Client: How does an antibody grip a surface where hydrophobic side chains lie among charged ones, which are costly to strip of water? My target is the ribosomal processing cysteine protease Prp from Bacillota.

Target sequence: MIKITIFKDRNGYIERYKVSGHAGYGIKGKDIVCAAVSALAQTTLISLVEVCDLPENKIDYVLDEEKGVLDVTLSKTIDISIRTKTEIVLKTLEVGIKSILEGYPEYITLKYREV

Starting antibody Fv: VH: QITLKESGPTLVKPTQTLTLTCTVSGFSVTNKFINWIRQPPGKALEWLGVIFFLDRKRYNAAFMSRLTITKDNSKNQVVLTMNNMDPVDTATYYCARIGGSDSVGGFAYWGQGTLVTVSS VL: DIQMTQSPSSLSASVGDRVTITCKASQDISNYLAWYQQKPGKAPKLLIYDASNRATGVPDRFSGSGYGTDFTFTISSLQPEDIATYFCQQYYYKQQTFGQGTKLEIK

Modelled complex:
């Protein structure tokens, strides 16, 4: 089971996303879901810096390849022009995850937390 | 306890390649951005570059033609390579990372630094 | 490249004095500015990040303020152990830059 958690502040902005879980090799559909989630999660992280111009000093992350964890947190003190861009990218991640969830509900969960 | 330590030669001749290693403890180089910064004697600090997530790199434009940053996850090390050294490159070289969960936005952790002298 | 200009380049003050150092950025850097203390032969120590936040373990006599291009670092009551050089740093742009430093001495 691949677990996605999206953390929103009281204004609805996404401040953190976490991906965790192990893909089972040879299980049809699970290998595809793992690859799709990994591509979305990593592309989102890259895009925060490369596309949104978020300074890397404003981002914290944890990557544990053995446990299949990627946990990305943005600083709460990001100026509005950058925040506008990062919100578009983070909502795009959310849209992508929901689309995968519709097709593969047995392999992925999406949860929301308020921070 | 989080530590960073620079190691490598302290004397390099002009035109030679400098290789410095940053060895870290208390965290994994896969999870934190390691920056290289130098300070010529009596002068300001100069940011050289960073290696960050997924082995992506960014270099100071003034040095990017001579500068390579790589990492070795198995040794928990980051390596700075600087080609074509010149006496003006004499400086103390530091590796550093940002603060984690308790502070963000500045370099909270620094190595002790290593002085590299470039002379004939 | 973003230029960070500190003022003054050196200053001398007595124990107990209020000390103020300024840093000007050549372009708007929002609040993405840090202040460091550096003693001879030592690596810099982070004091302030995001212009006004004290790093963990930093005494409350150290403070910072500012936004955009003009930033101020203050020591409210100078102590003997505060003899050092102080640097600002911007991290708004991908090309990170440091101020030239302010050397602080005790009279």
């Amino acid at each position: 089971m691949i677990k996605i958690t999206i953390f929103k502040d009281r204004n609805g902005y996404i401040e953190r996303y976490k991906v965790s879980g192990h893909a089972g090799y040879g299980i049809k559909g699970k290998d595809i879901v793992c690859a799709a989630v990994s591509a979305l999660a990593q592309t989102t992280l890259i895009s925060l810096v490369e596309v949104c111009d978020l300074p890397e000093n404003k981002i914290d992350y944890v990557l544990d390849e053995e446990k299949g964890v990627l946990d990305v947190t943005l600083s709460k003190t990001i100026d509005i022009s950058i925040r506008t861009k990062t919100e578009i990218v983070l909502k795009t991640l959310e849209v992508g995850i929901k689309s995968i969830l519709e097709g593969y509900p047995e392999y992925i969960t999406l949860k929301y937390r308020e921070v | 306890q989080i530590t960073l330590k620079e190691s490598g030669p302290t004397l390099v001749k002009p035109t030679q390649t400098l290789t410095l290693t940053c060895t870290v403890s208390g965290f994994s180089v896969t999870n934190k951005f390691i920056n290289w910064i130098r300070q010529p004697p009596g002068k300001a600090l100069e940011w050289l570059g960073v290696i960050f997530f997924l082995d992506r790199k960014r270099y100071n434009a003034a040095f990017m033609s001579r500068l390579t940053i790589t990492k070795d996850n198995s040794k928990n090390q980051v390596v700075l390579t600087m080609n074509n050294m010149d006496p003006v490159d004499t400086a103390t070289y530091y590796c550093a990372r940002i603060g984690g969960s308790d502070s963000v936005g500045g370099f909270a952790y620094w190595g002790q630094g290593t002085l590299v002298t470039v002379s004939s | 490249d973003i230029q960070m200009t500190q003022s003054p380049s050196s200053l001398s003050a007595s124990v107990g004095d209020r000390v103020t150092i300024t840093c000007k950025a050549s372009q708007d850097i929002s609040n993405y500015l840090a202040w460091y203390q550096q003693k001879p032969g030592k690596a810099p120590k982070l004091l302030i990040y995001d212009a006004s936040n004290r790093a963990t373990g930093v005494p409350d006599r150290f403070s910072g303020s500012g936004y955009g291009t003009d930033f101020t670092f203050t020591i409210s009551s100078l102590q003997p152990e505060d003899i050092a050089t102080y640097f600002c740093q911007q991290y708004y742009y991908k090309q990170q830059t440091f101020g030239q430093g302010t050397k602080l001495e005790i009279k």

Consultant: It has to cover the former while leaving the latter water or a polar partner. The structures and binding effects we discuss are all inferred by computation, not observed. HC and LC mark the binder's heavy and light chains, and residues without either label are the target's. Numbering is sequential along each chain. The parent is the best design so far.

Client: For the first step, does LC Q96W leave binding better or worse?

Consultant: Neither; predicted binding is about equal, so the parent stays. LC Gln96 only grazes Asn57, whereas tryptophan rests against Glu56 and Asn57. Elsewhere HC Asn31 loses its packing on Val62, so gains and losses may cancel.

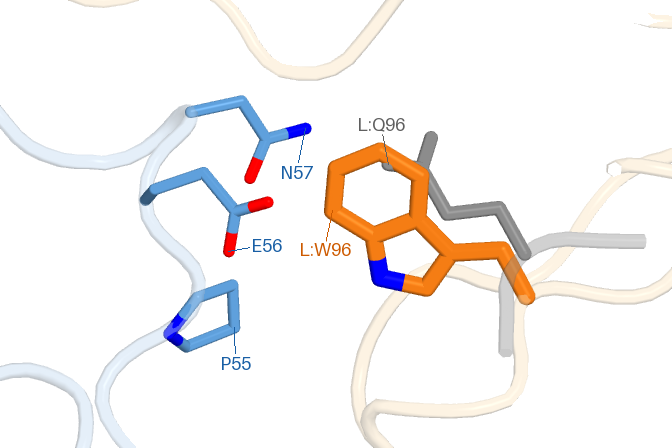
LC Q96W, with the old side chain gray, the new one orange, and target Pro55, Glu56 and Asn57 blue. The close-ups each come from a single predicted structure, whose polar contacts are dashed; the description keeps to bonds found in a majority of the models.

Client: Does combining HC F52L, F53I, L54K and G105A favour binding or disfavour it?

Consultant: Neither, the predictions suggest, and none is kept. HC Leu52 makes only glancing contact, like the phenylalanine before it, and HC Ile53 exchanges Val49 for Leu63. HC Lys54 trades packing for a hydrogen bond to Gln42, while HC Ala105 trades a backbone hydrogen bond with Asn57 for packing. Their effects cannot be separated.

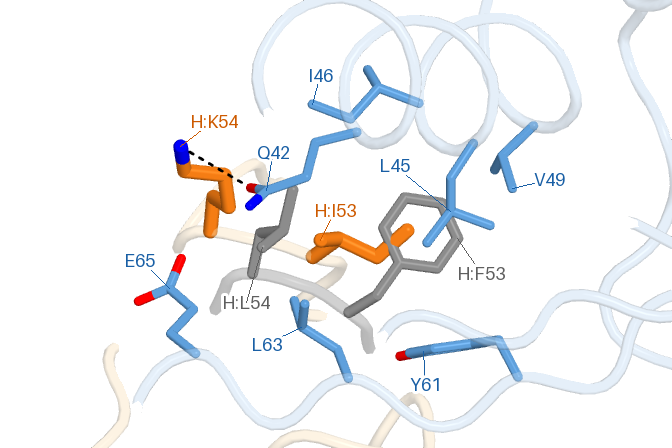
HC F53I and L54K with target Gln42, Leu45, Ile46, Val49, Tyr61 and Leu63.

Client: Would LC D50P be preferred over the parent?

Consultant: No, the parent is predicted to bind far better. LC Asp50 forms a salt bridge with Lys58 and a hydrogen bond to Thr77. Proline's side chain can supply neither, a plausible cause, although the variant cannot be placed reliably on the target.

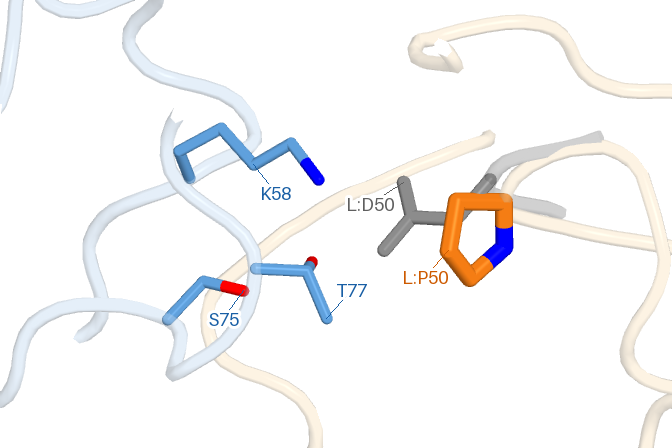
LC D50P laid onto the parent's pose, with target Lys58, Ser75 and Thr77.

Client: Does the HC L54R variant bind more tightly or more loosely?

Consultant: Far more tightly, by prediction, and it becomes the parent. Leucine lies against Gln42 and Ile46, whereas arginine hydrogen-bonds to Gln42. Meanwhile Glu56 exchanges its salt bridge with HC Arg58 for a hydrogen bond with HC Asn35. A long polar side chain may suit this spot, but the earlier lysine also bonds to Gln42, so that bond may not be the whole explanation.

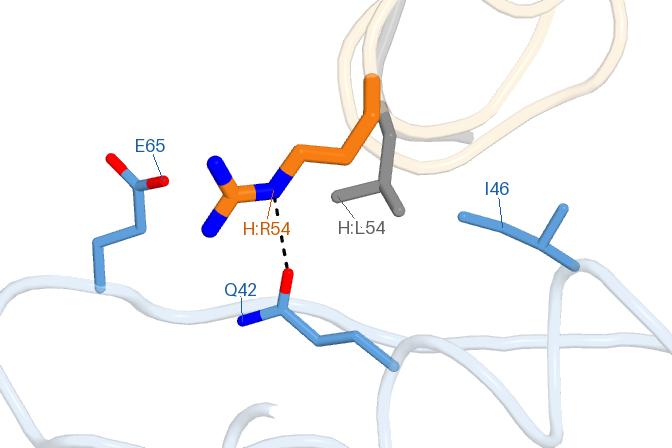
HC L54R with target Gln42, Ile46 and Glu65.

Client: How would LC Y92R change engagement with the target?

Consultant: It leaves modelled engagement about unchanged and is not kept. Tyrosine lies against Asp79 and hydrogen-bonds to Ser81. Arginine retains that bond, pairs with the charge of Asp79 and touches Ile82. A surface salt bridge may barely repay the water it displaces.

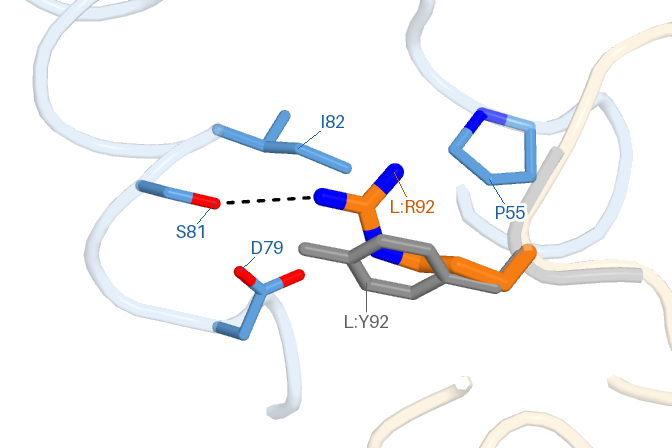
LC Y92R with target Pro55, Asp79, Ser81 and Ile82.

Client: Tell me whether HC S101R leaves binding better or worse.

Consultant: Neither; computed binding looks about equal, and the parent stands. Serine rests on Asp60. Arginine adds a salt bridge to Asp71 and hydrogen bonds to Asp60 and Thr73, but it also approaches Arg16, whose like charge may offset those gains.

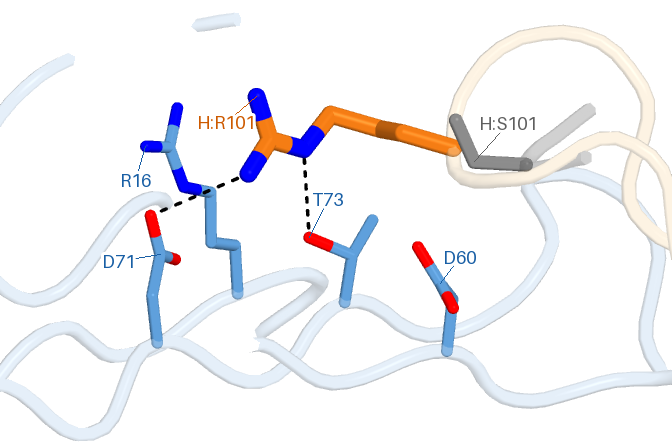
HC S101R with target Arg16, Asp60, Asp71 and Thr73.

Client: Is HC F33W favourable or unfavourable?

Consultant: Neither, as modelled, so phenylalanine stays. HC Phe33 sits against Val49, Glu56, Ile59 and Tyr61, while tryptophan keeps only Val49 and Glu56. The larger ring apparently fits no better.

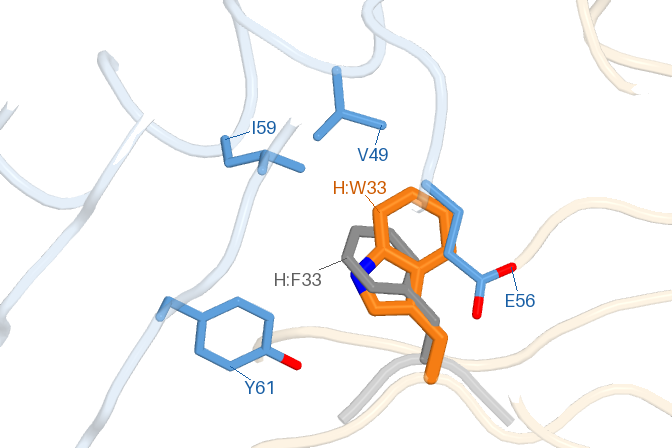
HC F33W with target Val49, Glu56, Ile59 and Tyr61.

Client: Would HC F33N, R56S and G105N with LC Y32V be preferred over the parent?

Consultant: No, the parent's predicted binding is far better. The variant has no dependable pose, so we can only consider what is removed: the HC Phe33 ring, the HC Arg56 charge that pairs with Glu50, and the LC Tyr32 ring on Pro55, Lys58 and Asp79. HC Gly105 only brushes Asn57. No single substitution can be blamed.

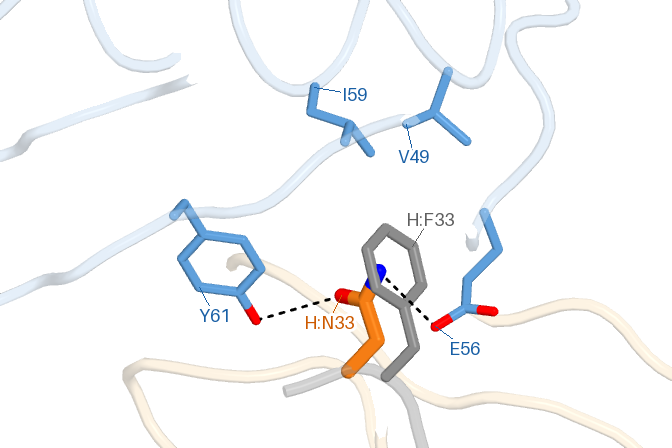
HC F33N with target Val49, Glu56, Ile59 and Tyr61.

Client: Would HC F33R bind more tightly or more loosely than the parent?

Consultant: More loosely, according to the prediction, so it is dropped. Arginine forms a salt bridge with Glu56 and hydrogen bonds to the backbones of Glu56 and Ile59. These apparently fail to repay the ring's lost packing on Val49, Ile59 and Tyr61.

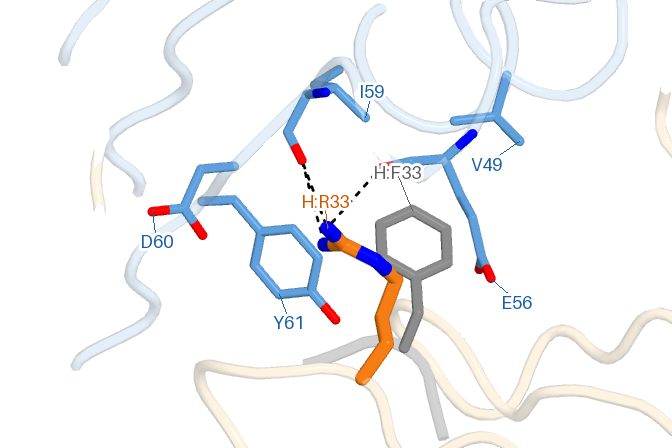
HC F33R with target Val49, Glu56, Ile59, Asp60 and Tyr61.

Client: What would HC F52R do to engagement?

Consultant: Predicted engagement stays level, and the parent remains. Phenylalanine lies on Val49 and Glu50; arginine keeps Val49 and forms salt bridges with Glu50 and Glu56. The cost of burying charge, and the lost bond from HC Asn35 to Glu56, may absorb the benefit.

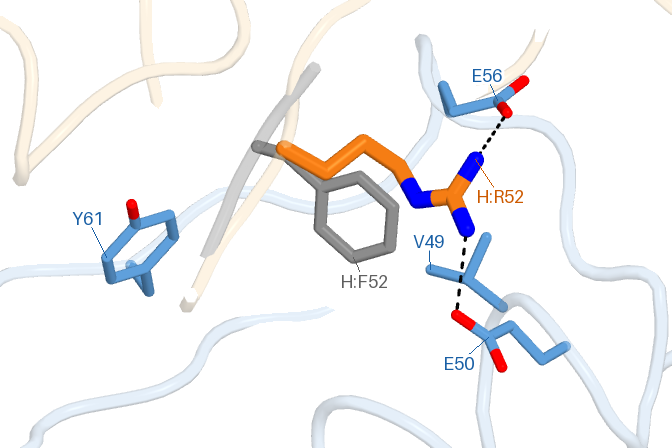
HC F52R with target Val49, Glu50, Glu56 and Tyr61.

Client: Is binding better or worse with HC F33L?

Consultant: Worse, as computed, so it is not kept. Leucine still meets Glu56 and Tyr61 but loses Val49 and Ile59. Hydrophobicity alone seems insufficient without the ring's reach.

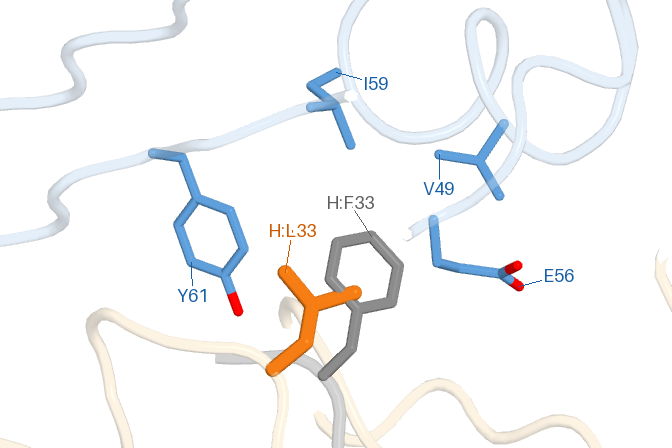
HC F33L with target Val49, Glu56, Ile59 and Tyr61.

Client: Does HC S101N favour binding or disfavour it?

Consultant: It is predicted to disfavour it, and serine stays. Serine's packing on Asp60 gives way to faint contact with Asp60 and Thr73. Since arginine is tolerated, size alone is an unlikely cause; asparagine may give up a contact without reaching replacements.

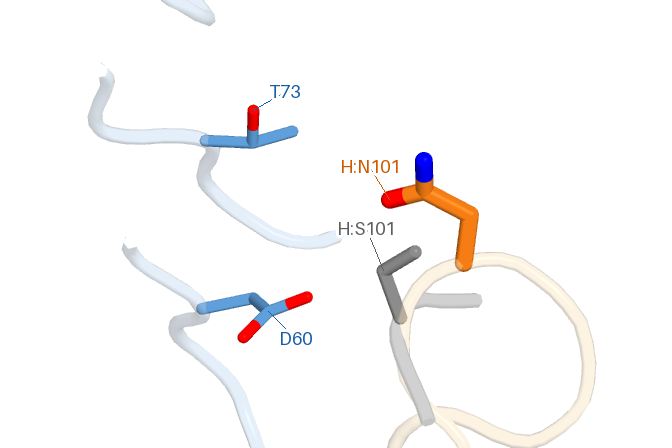
HC S101N with target Asp60 and Thr73.

Client: Would you prefer HC F33Q, R54L and F107L with LC Y92R to the parent?

Consultant: No; neither is expected to bind better, so the parent stays. HC Gln33 replaces much of the ring's packing with hydrogen bonds to the Glu56 and Ile59 backbones. HC Leu54 loses the Gln42 bond, HC position 107 remains marginal, and LC Arg92 pairs with Asp79. Undoing HC L54R ought to cost something; wider packing by HC Phe52 may compensate, but nothing isolates the cause.

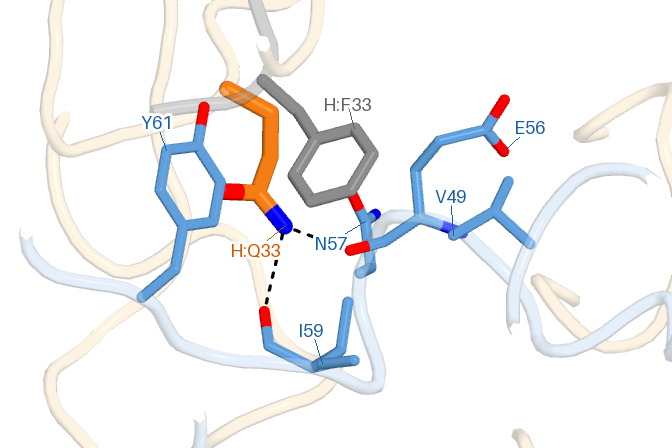
HC F33Q with target Val49, Glu56, Asn57, Ile59 and Tyr61.

Client: Does HC D102P make binding tighter or looser?

Consultant: Tighter, in the prediction, and this becomes the parent. Neither residue touches the target steadily, and the only gain is HC Thr30 against Leu63, so contacts explain little. Proline may stiffen the third HC binding loop, or removing a negative charge may help.

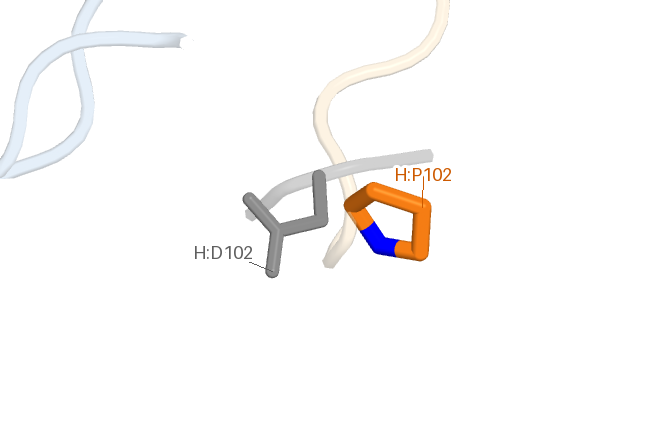
HC D102P, with no target residue close enough to be drawn.

Client: How would HC F52W change engagement?

Consultant: It strengthens predicted engagement and is carried forward. Tryptophan keeps phenylalanine's contacts with Val49 and Glu50 and extends to Leu45, Ile46 and Tyr61. Its broader ring probably covers the hydrophobic patch between helix and strand more fully.

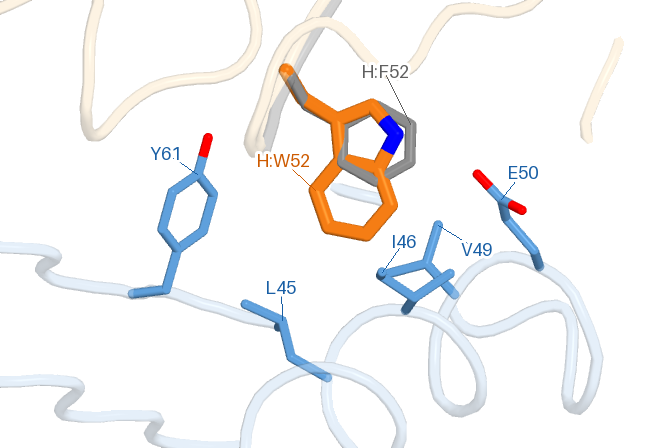
HC F52W with target Leu45, Ile46, Val49, Glu50 and Tyr61.

Client: Do HC I98G, G100D, S103D and V104D together leave binding better or worse?

Consultant: Better, as modelled, and all are kept. HC Gly98 gives up packing on Glu56 and Asn57, and HC position 100 still has no steady partner. HC Asp103 leaves Asn57 to hydrogen-bond with Ser75 and the Lys76 backbone. HC position 104, formerly skimming Asn57, bonds through its backbone to Lys58, and HC Pro102 settles onto Lys58, Ile59 and Asp60. The loop seems to reseat, with credit belonging to the group.

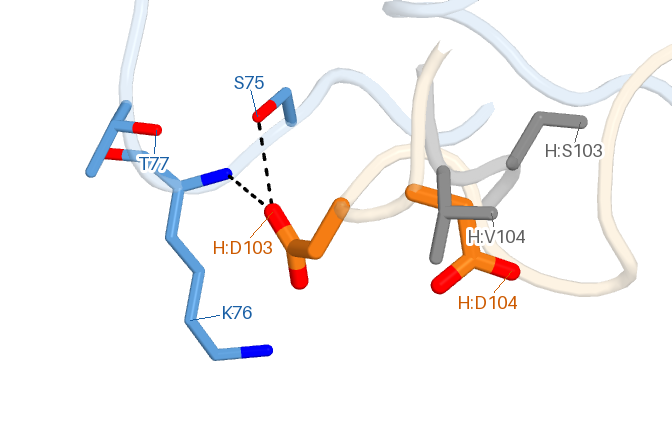
HC S103D and V104D, the old binder laid onto the new pose, with target Ser75, Lys76 and Thr77.

Client: Which variant ranks highest overall?

Consultant: The one carrying HC F52W, L54R, I98G, G100D, D102P, S103D and V104D, with LC unchanged. It is predicted to bind far better than the start, and its interface is modelled with confidence.

Final sequence: VH: QITLKESGPTLVKPTQTLTLTCTVSGFSVTNKFINWIRQPPGKALEWLGVIWFRDRKRYNAAFMSRLTITKDNSKNQVVLTMNNMDPVDTATYYCARGGDSPDDGGFAYWGQGTLVTVSS VL: DIQMTQSPSSLSASVGDRVTITCKASQDISNYLAWYQQKPGKAPKLLIYDASNRATGVPDRFSGSGYGTDFTFTISSLQPEDIATYFCQQYYYKQQTFGQGTKLEIK

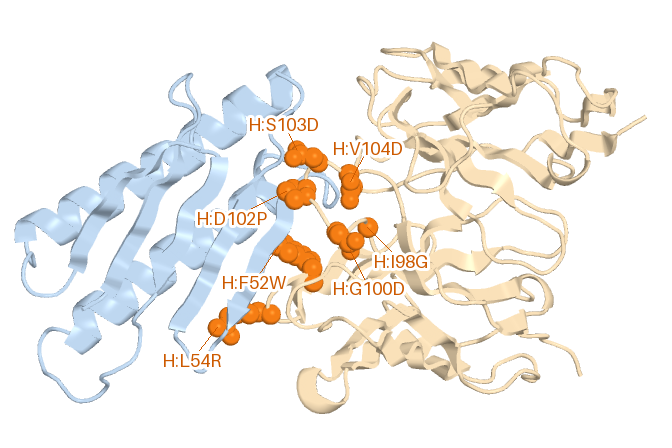
The whole final complex, target pale blue and binder pale orange, with side chains that differ from the start as orange spheres.

Client: So what does this target want from a binder?

Consultant: The predictions favour aromatic cover over Leu45, Ile46, Val49, Ile59 and Tyr61, supplied by HC Phe33, HC Trp52 and HC Phe53. Beside that patch they favour HC Arg54, which bonds to Gln42 and, in the final model, pairs with Glu65. They also favour HC Pro102 in a loop whose aspartates, introduced as a group, come with hydrogen bonds to Lys58, Ser75 and Lys76.

Around these, the best model matches charges: LC Asp50 with Lys58, HC Lys32 with Asp60, HC Arg56 with Glu50, and LC Lys94 with Asp53. LC Tyr32 and LC Tyr92 cover the area around Asp79.

The predictions argue against proline at LC 50, leucine or arginine at HC 33, asparagine at HC 101, and removing several well-placed side chains at once. Extra salt bridges from arginine at HC 52, HC 101 or LC 92 bring no computed gain, so a nearby acid is not reason enough to add a positive charge.